Researcher: The target is a DUF4258 domain-containing protein from Methanomicrobia: MVMIEYYKHAEDQIKERMIRKEEVEMTIKNPIEVVNGRDDRKIAHKVFDDKVLRVIYEKEDDKIIVVSAYRTNPRRYSRR

The starting antibody Fv, numbered sequentially along each chain, is: VH: QVQLVESGGGVAQPGRSLRLSCAASGFTFSDHAMHWVRQAPGKGLEWVAGIGHDGNNKYYTDSVKGRFTISRDNSRSTLYLDINSLRAEDTAVYYCARERRSLFIFGLDLWGLGTLVTVSS VL: DIQVTQSPSSLSAFVGDRVTITCRASQGSGEDYNWYQQKPGRAPKLLISSVLGPQRGVPSRFTASGSGTHFTLTISSLQPEDFATYYCQQNDDSDSTAFGGGTKVDIK

Predicted starting complex, target first:
């Protein structure tokens, strides 16, 4: 399986924001949406309860490096 | 070519009603949430209303609730704004704007040229 | 409704200047904001998404930063085609969205 690593600031954010690494990794592995961000980064989204977890990551040969993660609200008029 | 074309603006007296239309072309209209944004002469942008891709979810800025109705007809690729009980402060250029095709990332990535509504006694 | 304060309301600058435009929102828990550019007599266009970065064709001199309730647009070296009005938009944590009051950037 692809190895998932974290930048230091991403680990700090996840801890500060009360986000579990399990949720981050589930979001990367089975997202509801993935889009391309800046600097060759990927942005994955997954819903947990009534919140969206947004994970920004870089993909290298055999690994993924988490850049940032935070929760956001789904917009009601943008939902499908 | 991808475009939005508004129509239905004009001069109206206070208390009257007006329907604005926005015809979409060059993209799959039913994939996108849609918005109305207005701009009073010489003033800034004001978000007015938004509607989900299927027409079920509708949202309004506080100053227009109860007077304005946003709607859409996906079979005709057309967005509407019904403006009732017109007031002088409703005088503005009304823009139709397309929300980007995304579940969770907002952005108004396509705009029409606008239609002018002037409310005068 | 979200209240967004944008400053300055106008500025005059020379070509080559660095300019910074700031927005402050009354609330917000994420980083969902956008910047729009509007030239006279034209509709606004999306310039930068906080999440996705600059739109296609936007020069690298345009950068956006900030989080929570404070966010900025910086033009590192102002060019003649950049004279326009800029609007921020904040739309996280809400059923609605709000624009800042705008910043008119004029040539000095």
């Amino acid at each position: 399986m692809v190895m998932i690593e974290y930048y230091k600031h991403a680990e700090d954010q996840i801890k500060e924001r009360m986000i579990r690494k399990e949720e981050v990794e589930m979001t990367i592995k089975n997202p509801i949406e993935v889009v391309n961000g800046r600097d060759d980064r990927k942005i994955a989204h997954k819903v947990f309860d009534d919140k969206v977890l947004r994970v920004i990551y870089e993909k290298e040969d055999d690994k993924i490096i988490v850049v940032s993660a935070y929760r956001t609200n789904p917009r009601r008029y943008s939902r499908r | 070519q991808v475009q939005l074309v508004e129509s239905g603006g004009g001069v109206a007296q206070p208390g009257r009603s007006l329907r604005l239309s926005c015809a979409a072309s060059g993209f799959t209209f039913s994939d996108h949430a849609m918005h109305w944004v207005r701009q009073a002469p010489g003033k800034g942008l004001e978000w007015v209303a938004g509607i989900g891709h299927d027409g079920n979810n509708k949202y309004y800025t506080d100053s227009v609730k109860g007077r304005f109705t946003i709607s859409r007809d996906n079979s005709r690729s057309t967005l509407y704004l019904d403006i009732n009980s017109l007031r002088a402060e409703d005088t503005a250029v009304y823009y139709c704007a397309r929300e980007r095709r995304s579940l969770f990332i907002f952005g108004l990535d396509l705009w029409g040229l606008g239609t002018l509504v002037t409310v005068s006694s | 409704d979200i209240q967004v304060t944008q400053s300055p309301s106008s500025l005059s600058a020379f070509v080559g200047d660095r300019v910074t435009i700031t927005c402050r929102a009354s609330q917000g828990s994420g980083e969902d904001y956008n910047w729009y550019q509007q030239k006279p007599g034209r509709a606004p266009k999306l310039l930068i998404s906080s999440v996705l970065g600059p739109q296609r064709g936007v020069p690298s001199r345009f950068t956006a930063s900030g989080s929570g309730t404070h966010f900025t647009l910086t033009i590192s070296s102002l060019q003649p085609e950049d004279f326009a009005t800029y609007y921020c938009q904040q739309n996280d944590d809400s059923d609605s969205t709000a624009f800042g009051g705008g910043t008119k950037v004029d040539i000095k």

Modeller: All structures and binding outcomes here are computed, not measured.

Researcher: Is there any binding benefit from E to Q at VH position 99 with L to Y at VH position 103?

Modeller: No predicted benefit, no harm. VH Q99 rests against target Y77 and S78, which the glutamate only grazes. In CDR-H3, VH Y103 keeps the leucine's contacts with target I32, E33 and R80 and adds R79. Its backbone hydrogen bond to E33 also survives. The extra contact brings no advantage, so the parent sequence stays.

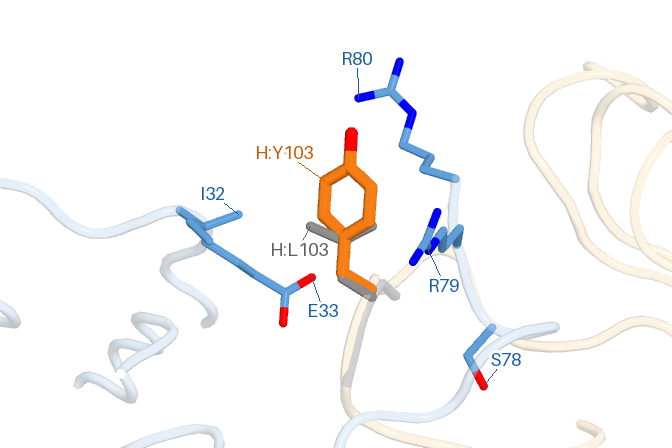
L to Y at VH position 103 beside target I32, E33, R79 and R80, with the old side chain gray, the new one orange and target residues blue. Only one of the repeated predictions is pictured each time, with dashes for its possible hydrogen bonds; the text counts only contacts that most of the models share.

Researcher: What is the impact of L to I at VH position 103 with F to Y at VH position 104?

Modeller: Predicted binding strength decreases. VH F104 lies against target strand residues I32, E33, H45 and V52, plus loop residue P74. The tyrosine trades P74 for Y77, and the pose shifts. VH I103 loses target I32 and R80, along with the backbone bond to E33. A hydroxyl may fit this largely nonpolar patch badly, but either mutation could be responsible.

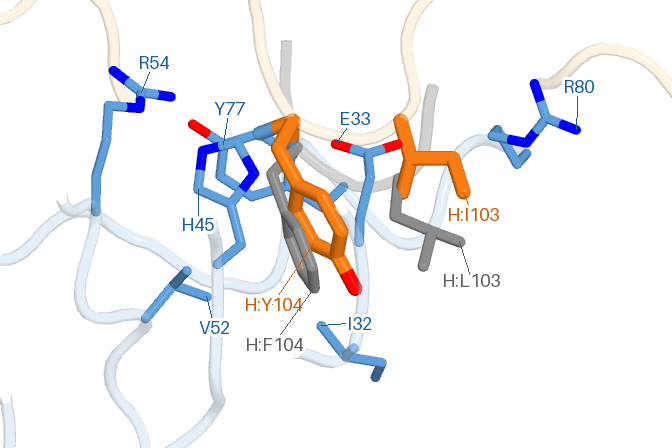
F to Y at VH position 104 and L to I at VH position 103, with target I32, E33, H45, V52 and Y77.

Researcher: How does D to N at VH position 31 with F to L at VH position 104 look?

Modeller: Poor; modelled binding deteriorates, and no reliable pose emerges. VH D31 has no stable target contact to lose, so suspicion falls on VH position 104. Leucine is hydrophobic but may not replace the ring's broad, flat surface.

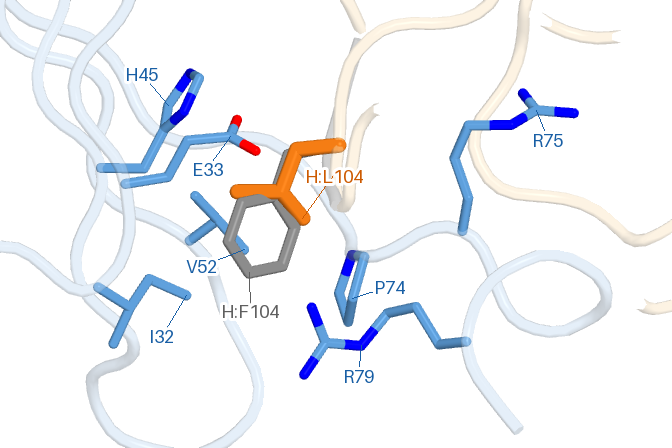
F to L at VH position 104, with target I32, H45, V52 and P74.

Researcher: Any benefit from N to S at VH position 57, L to F at VH position 103 and E to P at VL position 31?

Modeller: No predicted gain or loss. Neither residue at VH position 57 holds the target. VH F103 gives up target I32 but keeps R80 and the backbone bond to E33, which needs no particular side chain. VL P31 meets target T72, whereas the glutamate only brushes Y70.

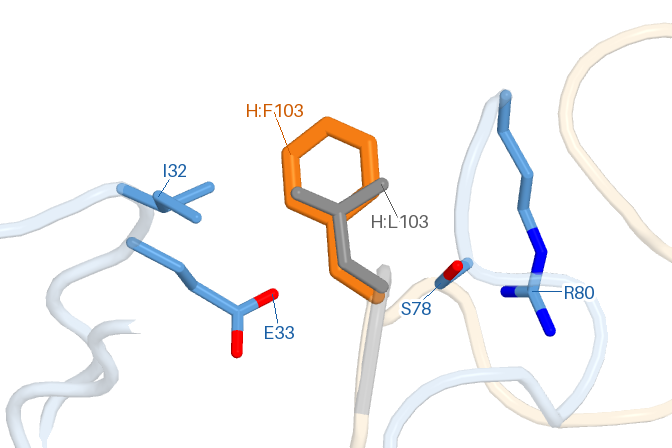
L to F at VH position 103, with target I32, E33 and R80.

Researcher: Identify the impact of H to Y at VH position 53 with N to E at VL position 91.

Modeller: Predicted binding strength is unaffected. VH Y53 still leans on target R80 but lacks the histidine's hydrogen bond to the R79 backbone. VL position 91 exchanges a backbone bond to target R75 for a salt bridge with R76. The gains and losses may cancel.

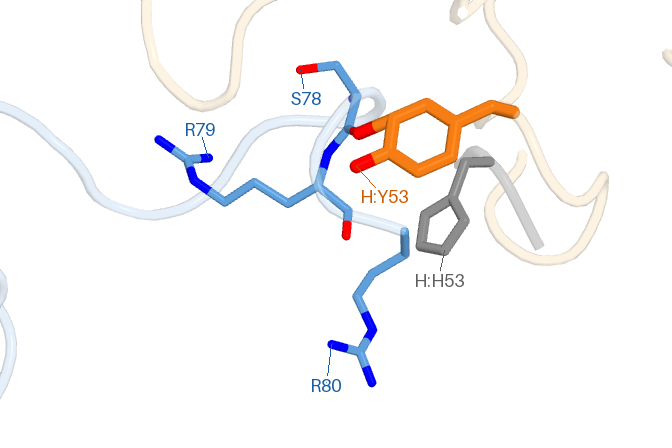
H to Y at VH position 53, with target S78, R79 and R80.

Researcher: How does D to S at VL position 95 with T to G at VL position 97 look?

Modeller: Unremarkable, with predicted binding unchanged. These CDR-L3 mutations remove the salt bridge from VL D95 to target R76 and a faint contact from VL T97 to target Y77. The bridge appears dispensable here, perhaps because water competes for both charges.

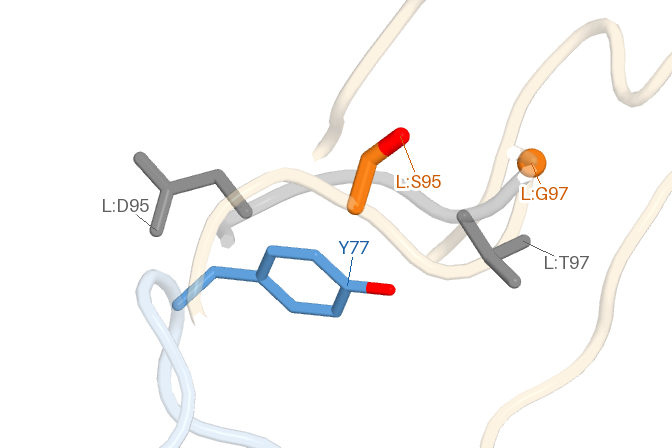
D to S at VL position 95 and T to G at VL position 97 near target Y77, with the old binder laid onto the new pose.

Researcher: Any benefit from Y to L at VH position 59 with F to D at VH position 104?

Modeller: None. It's a large predicted liability, with no dependable pose. In the parent sequence, VH Y59 sits against target Y77, so both mutations remove an aromatic contact. Aspartate at VH position 104 would also put a charge among target I32, V52 and P74, near acidic E33, which is probably costly.

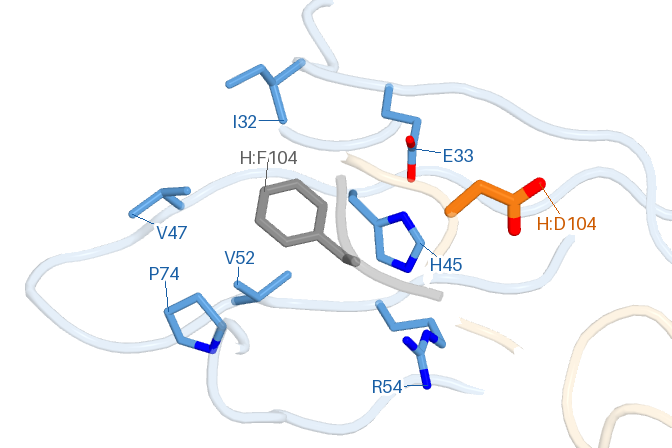
F to D at VH position 104, with the mutant laid onto the earlier pose beside target I32, E33, V52 and P74.

Researcher: What is the impact of L to Y at VH position 103 with N to D at VL position 91?

Modeller: Computed binding strength holds level. VH Y103 keeps target E33 and R80, though not I32. VL D91 replaces a backbone bond to target R75 with a salt bridge and hydrogen-bonds to Y77. That is sensible chemistry for an arginine-rich stretch, but the pair yields no net gain.

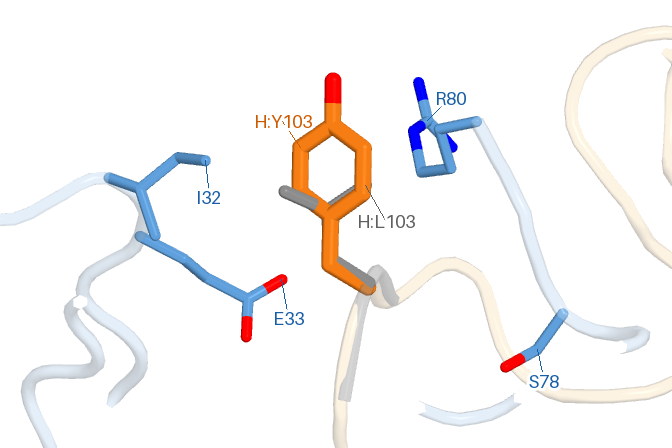
L to Y at VH position 103, with target I32, E33 and R80.

Researcher: How does E to Y at VL position 31 with S to N at VL position 94 look?

Modeller: Promising: predicted binding improves, and this mutant becomes the parent sequence. In CDR-L1, VL Y31 settles against target Y70, turning a marginal contact into aromatic packing. VL position 94 stays peripheral, brushing target R76 instead of R75.

The pose also shifts. VH E99 gains a salt bridge and VH S102 a backbone bond, both to target R75, while VH N57 picks up target R80 and VH L103 loses it. The benefit could come from the new ring, the rearrangement or both.

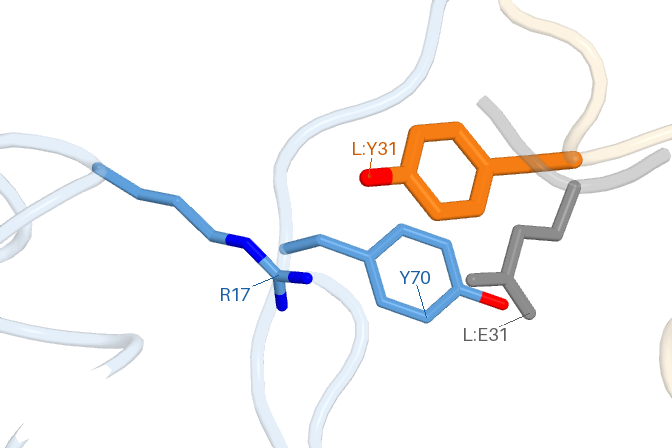
E to Y at VL position 31, with target R17 and Y70.

Researcher: Any benefit from F to V at VH position 104 with L to Y at VL position 52?

Modeller: None. Predicted binding falls sharply, and the pose is unresolved. In the parent sequence, VH F104 spans target I32, H45, V47, V52 and P74, and valine is probably too short to do that. VL L52 only skims target V35 through R38 and I43, though a bulky tyrosine there could add to the damage.

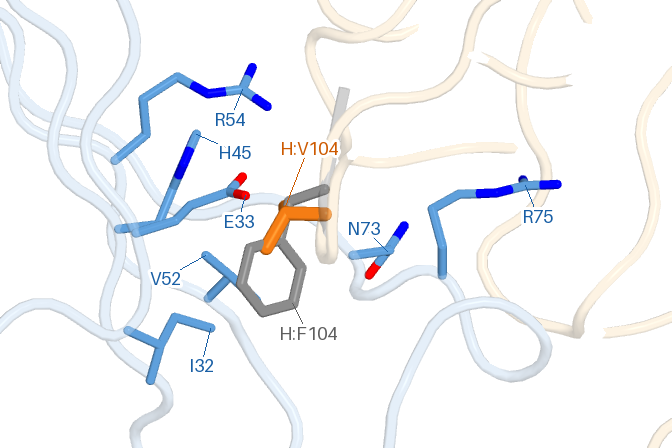
F to V at VH position 104, with target I32, H45, V52 and R54.

Researcher: Identify the impact of N to L at VH position 57 with V to P at VL position 51.

Modeller: Modelled binding strength is about the same. VH L57 leaves target R80 and only grazes R76. VL P51 keeps the valine's contact with target R54 and adds I43, so either compact nonpolar residue seems to fit. VH F104 meanwhile swaps target P74 for E33.

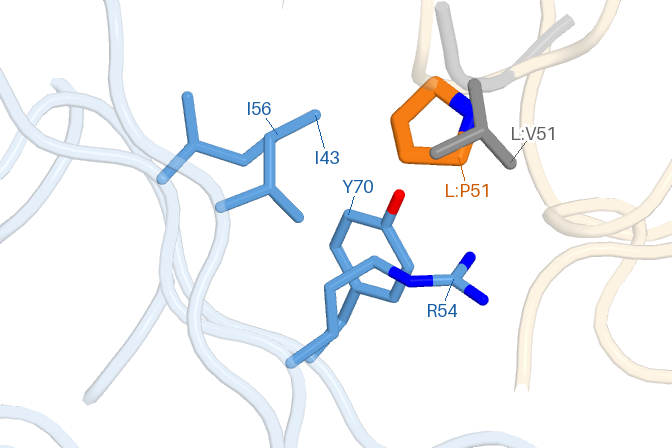
V to P at VL position 51, with target I43 and R54.

Researcher: How does L to E at VH position 103 look, together with F to I at VH position 104 and D to S at VL position 95?

Modeller: Very poor; predicted binding deteriorates greatly, leaving no trustworthy pose. VH L103 sits against target I32 and E33, where a glutamate might be repelled. Isoleucine at VH position 104 again removes the ring. Serine at VL position 95 gives up the bridge to target R76, but that was tolerated earlier, making the VH pair the likelier cause.

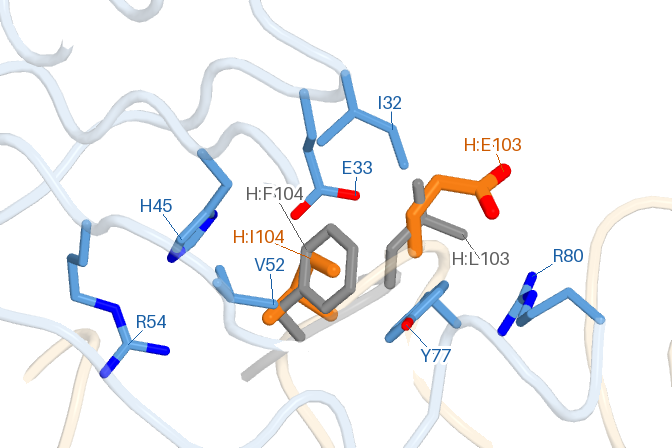
F to I at VH position 104 and L to E at VH position 103, with target I32, E33, H45 and V52.

Researcher: Any benefit from G to V at VH position 52 with L to V at VH position 103?

Modeller: Neither benefit nor harm is expected. VH V52 reaches target Y77, which the glycine hardly meets. VH V103 trades target I32 for R80 and loses a backbone bond to S78, but keeps the one to E33. That bond persists in every tolerated mutant at this position.

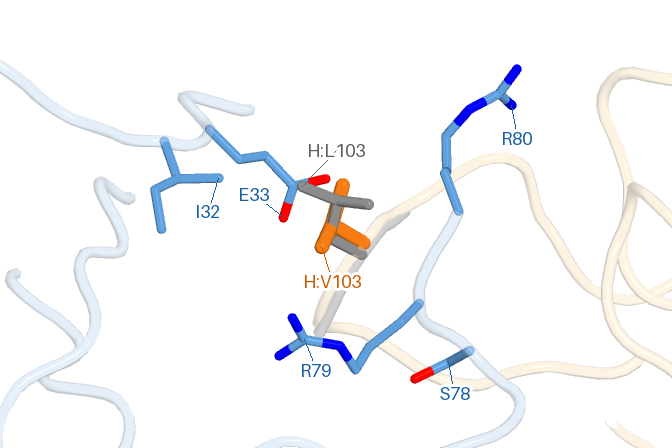
L to V at VH position 103, with target I32, E33, S78 and R80.

Researcher: What is the impact of I to G at VH position 51 with E to D at VH position 99?

Modeller: Predicted binding strength increases, so this becomes the parent sequence. The contacts don't explain it. VH G51 only brushes target Y77, where the isoleucine has no stable contact. The shorter VH D99 loses the bridge to target R75 and just grazes S78. VH N57 and VH S102 also let go of target R80 and R75, respectively.

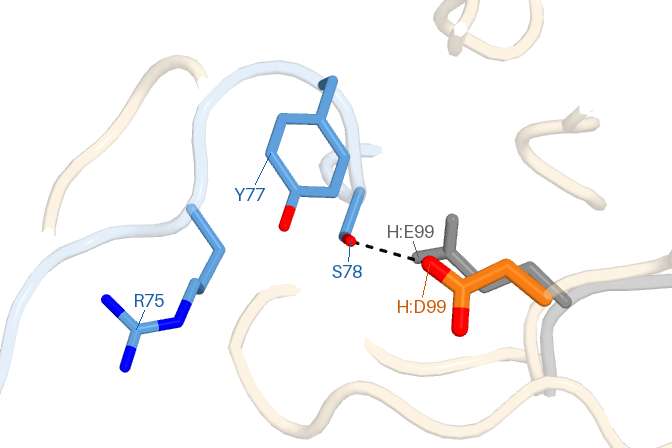
E to D at VH position 99, with target R75, Y77 and S78.

Researcher: How does Y to A at VH position 59 look, with F to G at VH position 106 and N to D at VL position 91?

Modeller: Promising: computed binding improves, and all three carry forward. VH A59 keeps target Y77 but loses R76. VH G106 gives up the phenylalanine's contact with Y77 and only skims target R75. VL D91 turns a faint touch on target R75 into a salt bridge and hydrogen-bonds to Y77. It made those bonds earlier without a net gain, so context may matter. Removing two rings could let this target segment settle better, but no mutation can be credited alone.

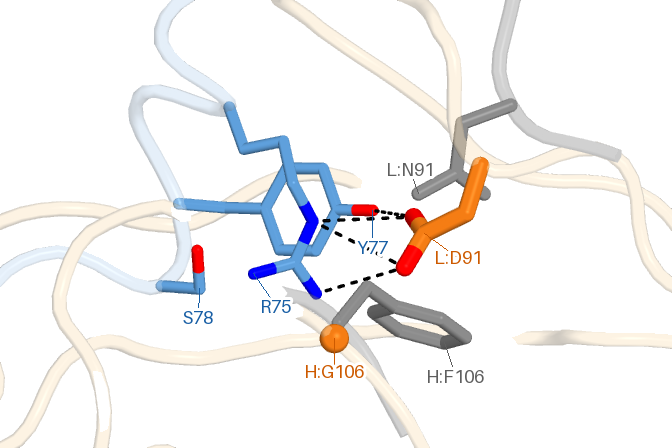
N to D at VL position 91 and F to G at VH position 106, with target R75, Y77 and S78.

Researcher: Which design is best overall, and what does this target want?

Modeller: That last mutant has a confidently modelled interface and is predicted to bind far better than the start. Its sequence is: VH: QVQLVESGGGVAQPGRSLRLSCAASGFTFSDHAMHWVRQAPGKGLEWVAGGGHDGNNKAYTDSVKGRFTISRDNSRSTLYLDINSLRAEDTAVYYCARDRRSLFIGGLDLWGLGTLVTVSS VL: DIQVTQSPSSLSAFVGDRVTITCRASQGSGYDYNWYQQKPGRAPKLLISSVLGPQRGVPSRFTASGSGTHFTLTISSLQPEDFATYYCQQDDDNDSTAFGGGTKVDIK

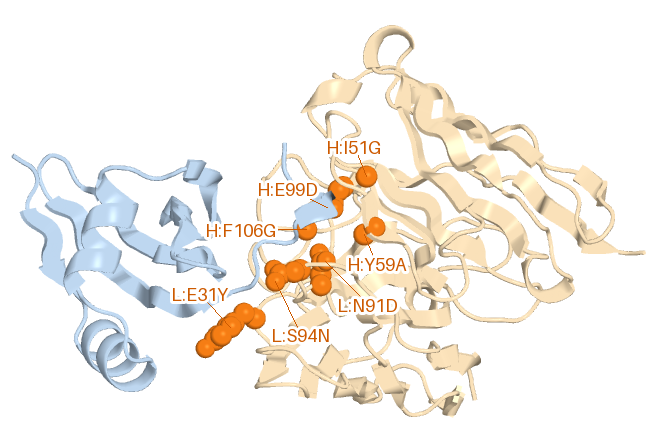
The whole final complex, with the target pale blue, the binder pale orange and side chains that differ from the start as orange spheres.

Modeller: The predictions favor phenylalanine at VH position 104, covering target I32, H45, V47, V52 and P74 while its backbone bonds to R54. Every mutant replacing it fares worse, although each carries other mutations too. VH position 103 accepts leucine, valine, phenylalanine or tyrosine with its backbone bond to target E33 intact.

They also favor acids facing the target's arginines. In the final model, VL D32 pairs with R54, VL D91 and VH D99 with R75, and VL D95 with R76, though an added bridge is no guarantee of gain. The best design has tyrosine at VL position 31 against target Y70, and small residues at VH positions 51, 59 and 106, around target R75 to Y77.

The predictions argue against smaller or more polar side chains at VH position 104 and, more tentatively, an acid at VH position 103 beside target E33.